# Substitutions at the interface of a thioredoxin minibinder

Target, thioredoxin from the Terrabacteria group: MAIVHATSQSFKEDTQKGLVLVDFWATWCGPCRMLAPVLEELDADMQDVTIVKVDVDANPEIAGAFQVQSIPTLVLFKDGEPVNKTMGFMPKDALKEFVESN

Starting minibinder, 73 residues: DDDEEFEDTLRSAVALQLRREYGIKDKRERFEIAEEFMDAYRDAVRRNGGRRLSVRRLRRFQNRELRRIVRRR

Folding the sequences together gives this model.
């Protein structure tokens, strides 16, 4: 499964079906760069989650709506509904628990 | 149409905020508050010449308005 890079126009479609983990990030964000390989590992290990990345500089209105004030911020969607949010770097096991818990 | 998609996104984000920040676990209650918020948002857009609020203004409006609506209930 490939990691999806959302735009303001595609975001609704990108998050509409199934279990989606959204990563709000930016190129200038060191902890976001640390999280990127963890997300690649999660994507490889979990076939039932789609990872969607949102660049906050390119999509400030979406980040604003979700009250993203620090990055990385992760939002979990289930069938188009955002159900949980967390902030900051986390290792793969913690990220897996975040995705698997409601 | 772009405004409609943004409003759907904003409604979803507000619902998440109500669940996480205000502890409102009842889905119907979250929906009702979100709809009241969206009415207030649309009024704010009209007062802004029909244009979306800036990101900074939206963040402040969203937090203030949700606090007002939740406390009134």
């Amino acid at each position: 499964m490939a990691i999806v890079h959302a735009t303001s126009q595609s975001f609704k479609e990108d998050t509409q079906k199934g279990l989606v983990l959204v990563d709000f990030w930016a190129t200038w964000c060191g902890p976001c760069r640390m999280l990127a390989p963890v997300l690649e590992e999660l994507d490889a290990d979990m076939q039932d989650v789609t990872i969607v990345k949102v660049d906050v500089d390119a999509n400030p209105e979406i980040a604003g709506a979700f009250q993203v004030q620090s990055i990385p911020t992760l939002v979990l969607f289930k069938d188009g509904e955002p159900v949980n949010k967390t902030m900051g770097f986390m290792p793969k096991d913690a990220l897996k628990e975040f995705v698997e818990s409601n | 149409d772009d405004d409609e998609e943004f409003e759907d996104t904003l409604r979803s984000a507000v619902a998440l905020q109500l669940r996480r920040e205000y502890g409102i676990k009842d889905k119907r209650e979250r929906f009702e508050i979100a709809e009241e918020f969206m009415d207030a948002y649309r009024d704010a857009v009209r007062r802004n010449g029909g244009r979306r609020l800036s990101v900074r203004r939206l963040r402040r409006f969203q937090n203030r308005e949700l606090r007002r609506i939740v406390r009134r209930r």

The site comprised a helical surface of the target (Phe11 and Pro60 to Phe66), the loop that follows it, and a strand running from Glu81 to Lys85. Binder helix 1 lay across the helical surface and the strand, helix 2 reached target Glu81, and helix 3 met the region from target Pro60 to Val68. All structures and outcomes here were computed predictions, not laboratory measurements. Each variant was compared with the best design up to that point, termed the reference.

## Helix 1 and the edges of the site

Binder Ser12 to Val, in helix 1, was expected to give a weaker binder and was not kept. Both side chains rested against target Pro82. Although binder Asp8 gained a salt bridge to target Lys12, binder Leu16 and Arg20 lost their packing against target Val83 and Asn84, respectively. The branched side chain may have altered how the helix sat on the strand.

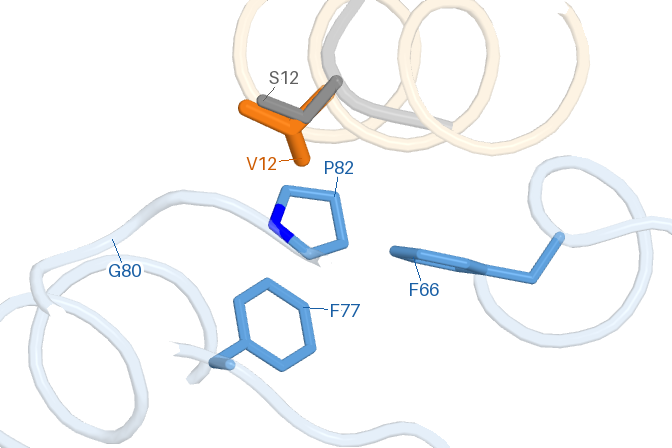
Binder Ser12 (gray) to Val (orange), with target Phe66, Phe77, Gly80 and Pro82 in blue. Dashes in these pictures mark polar contacts in a single prediction; the text counts only contacts that most of the models share.

Binder Arg20 to Tyr, further along helix 1, left predicted binding about the same, so the starting design remained the reference. Tyrosine preserved the hydrogen bond and packing with target Asn84, but not arginine's packing and backbone hydrogen bond with target Lys85. The salt bridge from binder Asp8 to target Lys12 appeared again. Either the Lys85 contacts mattered little or this gain offset them.

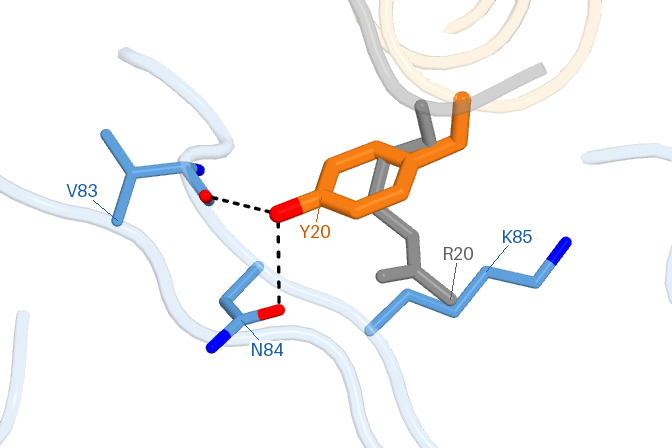
Binder Arg20 to Tyr beside target Val83, Asn84 and Lys85.

The variant with binder Glu5 to Val, early in helix 1, was expected to be a stronger binder and became the reference. Glutamate had only grazed target Gln9, and valine made similarly faint contact with target loop residues Ser8 and Gln9. Binder Arg20 lost its hydrogen bond to the target Lys85 backbone. Removing a charge at the rim may have helped, but the contacts did not explain the gain.

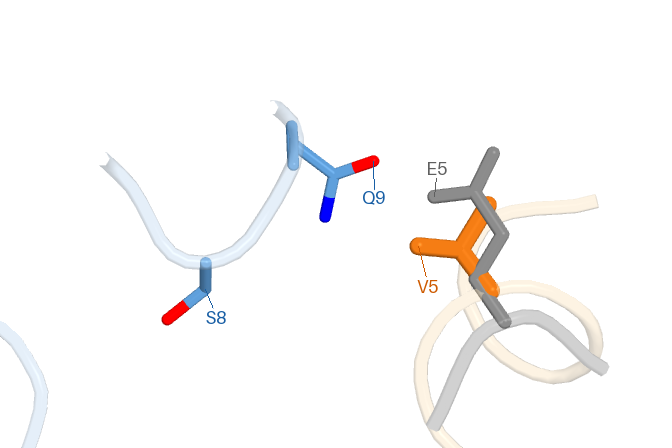
Binder Glu5 to Val near target Ser8 and Gln9.

## The helical surface and target Glu81

Binder Leu10 to Trp, in helix 1, was expected to make a far weaker binder and was discarded. Leucine had lain against Ala65 on a target helix, whereas the variant could not be placed reliably on the target. Packing against alanine brings a side chain close to the opposing backbone, which plausibly left too little room for an indole ring.

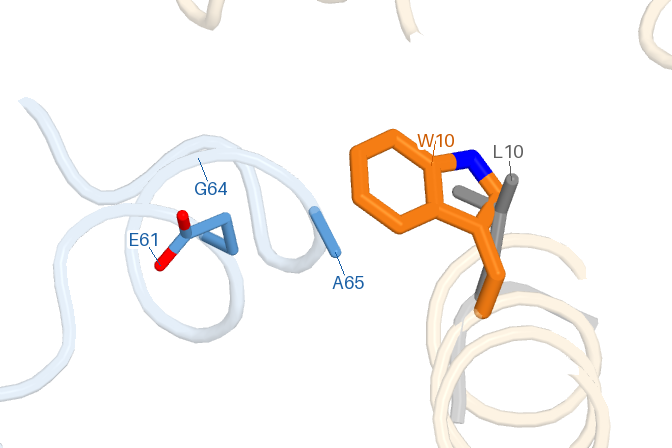
Binder Leu10 to Trp with target Glu61, Gly64 and Ala65.

A far weaker binder was also predicted for binder Lys27 to Tyr, in helix 2, and lysine was retained. It had formed a salt bridge with target Glu81, which neutral tyrosine cannot reproduce. Loss of this charge pair was a likely cause, although without a dependable model of the variant complex, trouble from the bulky ring could not be excluded.

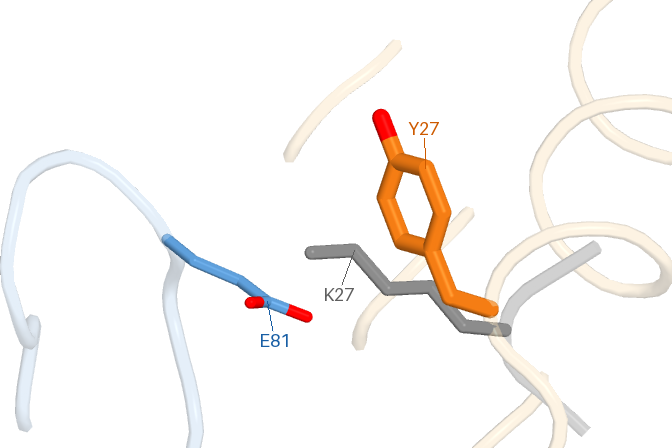
Binder Lys27 to Tyr with target Glu81.

Binder Thr9 to Ile, in helix 1, was expected to yield a stronger binder and was carried forward alongside Val5. Threonine had packed against target Phe11 alone, while isoleucine also reached target Ser8 and Ile62. A nonpolar side chain probably suited the hydrophobic Phe11 and Ile62 patch better than one bearing a hydroxyl. The gain came despite the loss of a hydrogen bond that the reference had made between binder Ser12 and target Lys12.

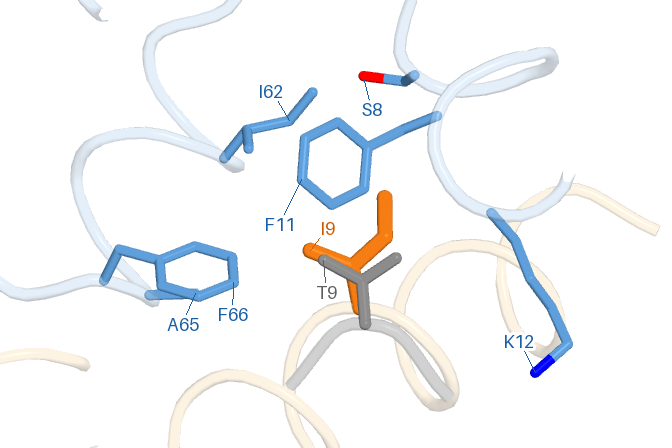
Binder Thr9 to Ile among target residues including Ser8, Phe11, Ile62 and Phe66.

## Helix 1 along the target strand

Binder Ser12 to Val, made in this new reference, was again expected to give a weaker binder and was dropped. Valine kept serine's contact with target Pro82 and added target Phe77, but binder Leu16 once more lost its packing against target Val83. The repeated result suggested that a small or polar residue fitted here better than a branched hydrophobic one, even one that touched more of the target.

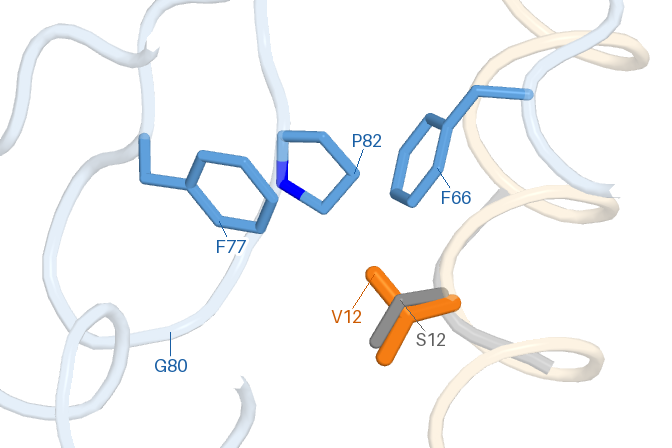
Binder Ser12 to Val beside target Phe66, Phe77, Gly80 and Pro82.

With binder Arg20 to Val, the design was expected to be a stronger binder, and it became the reference. Arginine's hydrogen bond and packing with target Asn84 gave way to glancing contacts with target Val83, Asn84 and Lys85. Elsewhere, binder Ser12 regained its hydrogen bond to target Lys12, binder Gln62 packed against target Gln67, and binder Ile9 lost target Ser8. A compact residue may have let the binder settle more favorably than a long one did.

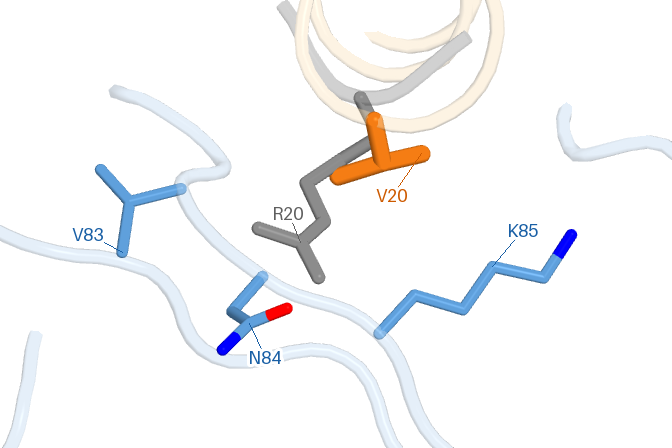
Binder Arg20 to Val opposite target Val83, Asn84 and Lys85.

Binder Arg19 to Ile, at the neighboring position, was expected to bind about as well as the reference and was not adopted. Arginine had made a salt bridge with target Glu81, plus packing and a backbone hydrogen bond with target Val83. Isoleucine merely brushed target Pro82 and Val83. Binder Ser12, Leu16 and Arg30 also lost interactions with target Lys12, Val83 and Glu81, respectively, while binder Ile9 regained target Ser8. The contacts did not explain why these losses cost so little.

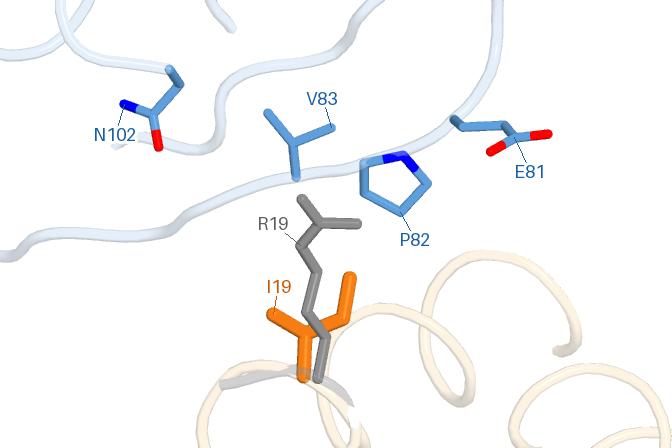
Binder Arg19 to Ile with target Glu81, Pro82, Val83 and Asn102.

Binder Leu16 to Lys, in helix 1, was expected to produce a far weaker binder and was rejected. Leucine had occupied a largely hydrophobic patch formed by target Phe66, Val75 and Pro82 through Lys85. No convincing binding arrangement emerged for the variant, probably because burying a charge there was costly.

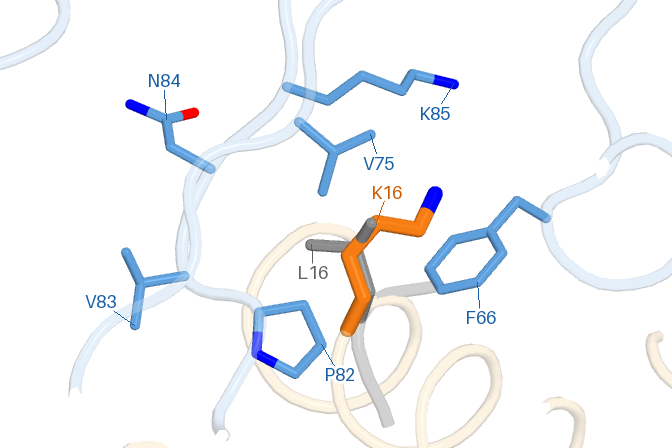
Binder Leu16 to Lys with target Phe66, Val75 and Pro82 through Lys85.

## The nonpolar face of helix 1 and its surroundings

For binder Ile9 to Val, predicted binding was essentially unchanged, and isoleucine stayed. Valine held the contact with target Phe11 but no longer packed against target Ile62, while binder Val5 settled against target Gln9. Since valine resembles threonine in shape, the earlier gain at this position probably owed more to nonpolar character than to reach.

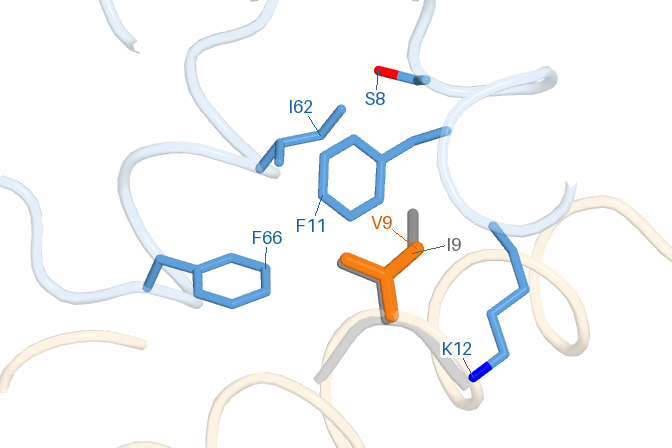
Binder Ile9 to Val with target Ser8, Phe11, Lys12, Ile62 and Phe66.

Binder Val20 to Tyr was expected to give a weaker binder, so valine was kept. The ring packed against target Lys85, which valine had only skimmed, but binder Ser12 lost its hydrogen bond to target Lys12 and binder Leu16 lost target Val83. This agreed with the earlier tie between tyrosine and arginine, and suggested that large side chains here made their own contacts at the expense of the overall fit.

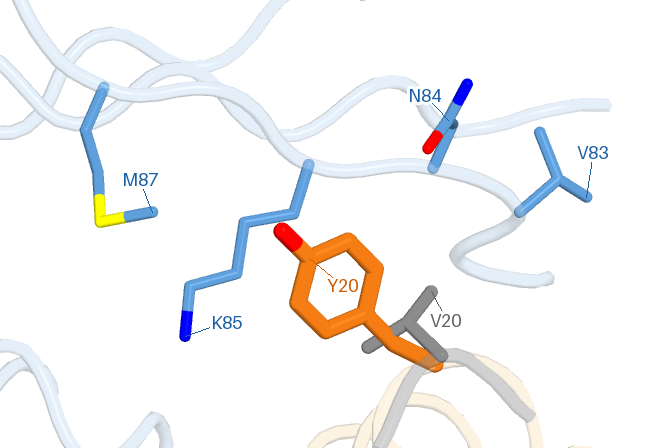
Binder Val20 to Tyr beside target Val83, Asn84, Lys85 and Met87.

The variant carrying binder Ala13 to Leu, in the middle of helix 1, was expected to be a far weaker binder and was set aside. The alanine methyl group had fitted against target Ala65 and Phe66. With leucine, the binder's placement became uncertain, most likely because the larger side chain held the two helices apart.

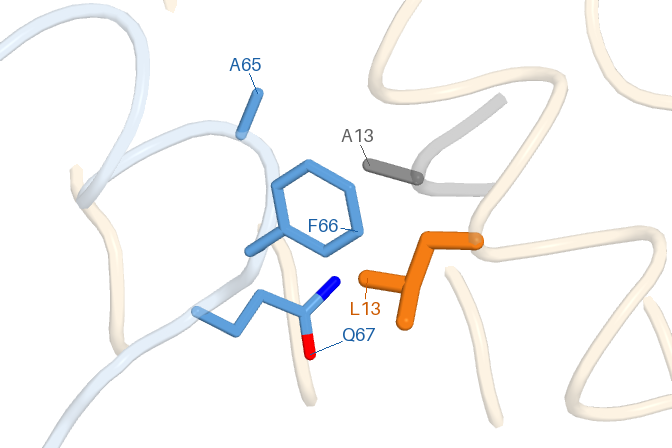
Binder Ala13 to Leu with target Ala65, Phe66 and Gln67.

A weaker binder was expected from binder Leu10 to Phe, and the reference stood. Both residues packed against target Ala65, so the contacts alone gave no reason. Together with the larger predicted loss for tryptophan, the result suggested that aromatic rings fitted this position poorly, and more poorly as they grew.

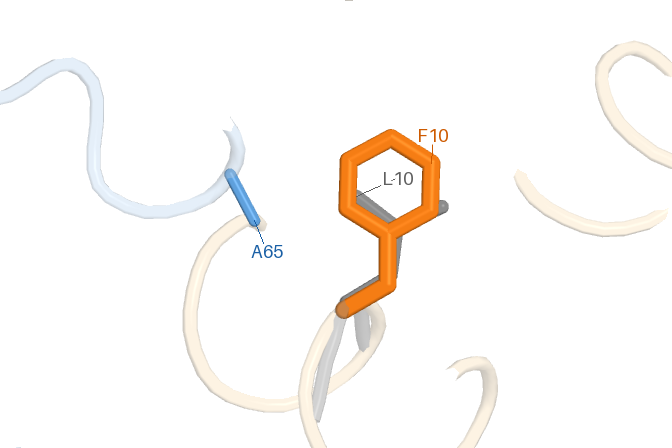
Binder Leu10 to Phe beside target Ala65.

Binder Ala34 to Val, in helix 2, was expected to make neither a stronger nor a weaker binder and was not carried forward. Neither residue made persistent contact with the target, although binder Ile9 regained target Ser8. The position appeared to lie outside the interface and to tolerate modest extra bulk.

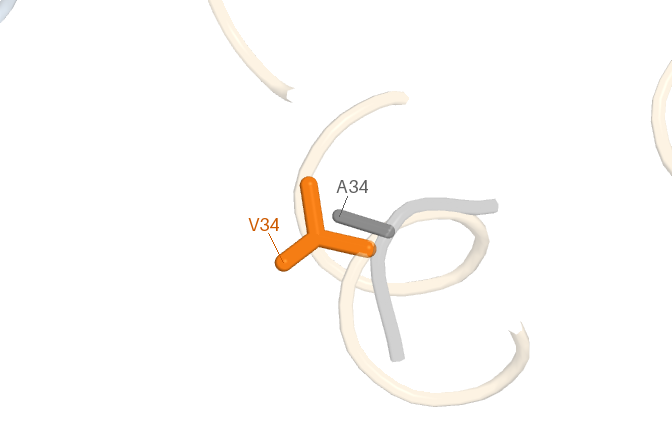
Binder Ala34 to Val, with no target residue near enough to be drawn.

Binder Leu16 to Gly was expected to give a comparable binder, and leucine remained in the reference. Its broad packing across target Phe66, Val75 and the strand shrank to a faint contact with Pro82. Binder Ser12 lost its interactions with target Lys12 and Pro82, and binder Arg19 lost its hydrogen bond to the target Val83 backbone. Binder Ile9 and Val20 gained packing against target Ser8 and Asn84, respectively, but this did not readily explain the tolerance. The lysine result therefore seemed to reflect what lysine introduced more than the removal of leucine.

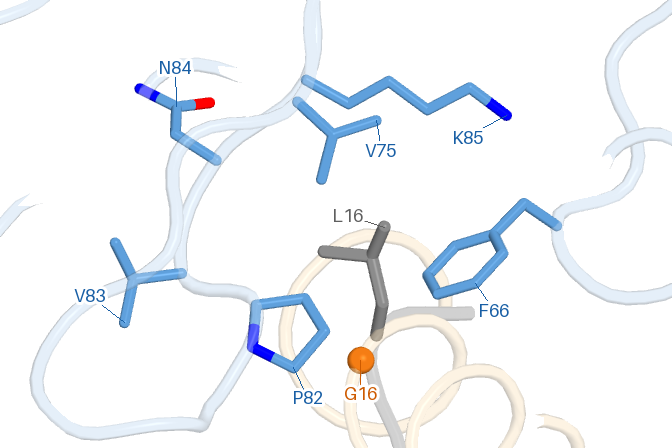
Binder Leu16 to Gly with target Phe66, Val75 and Pro82 through Lys85.

## The whole interface

The best design combined binder Glu5 to Val, Thr9 to Ile and Arg20 to Val. It was expected to be a far stronger binder than the starting design, and its interface was modelled with confidence.

Final sequence: DDDEVFEDILRSAVALQLRVEYGIKDKRERFEIAEEFMDAYRDAVRRNGGRRLSVRRLRRFQNRELRRIVRRR

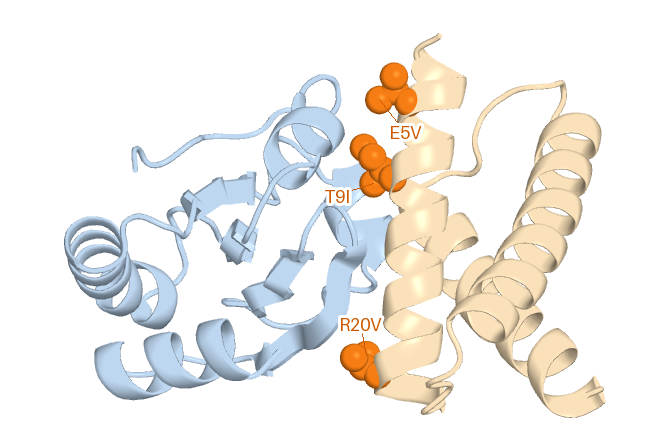
The final complex, with the target in pale blue, the binder in pale orange and the substituted side chains Val5, Ile9 and Val20 as orange spheres.

The predictions favored a helix 1 face of small or aliphatic side chains. On the binder, this meant Ile or Val at position 9 against target Phe11, Leu at position 10 against target Ala65, and Ala at position 13 against target Ala65 and Phe66. Serine was preferred to valine at position 12, beside target Pro82, and valine was the best residue tried at the lightly contacting positions 5 and 20. Binder Leu16 and Arg19 made extensive contacts, yet each could be replaced, by Gly and Ile respectively, with little predicted change.

Polar contacts surrounded this face. Binder Arg19, Lys27 and Arg30 paired with target Glu81, and the predictions particularly favored keeping Lys27. Binder Arg52 paired with target Glu61, while Arg59, Gln62 and Asn63 of helix 3 formed hydrogen bonds in and around the target Gln67 loop, although none of these four was varied.

The predictions disfavored aromatic rings at binder position 10, bulk at 13, a lysine at 16, tyrosine in place of the charge at 27, and large side chains at 20. Across this site, suitable size and polarity were better guides to predicted binding than added contacts.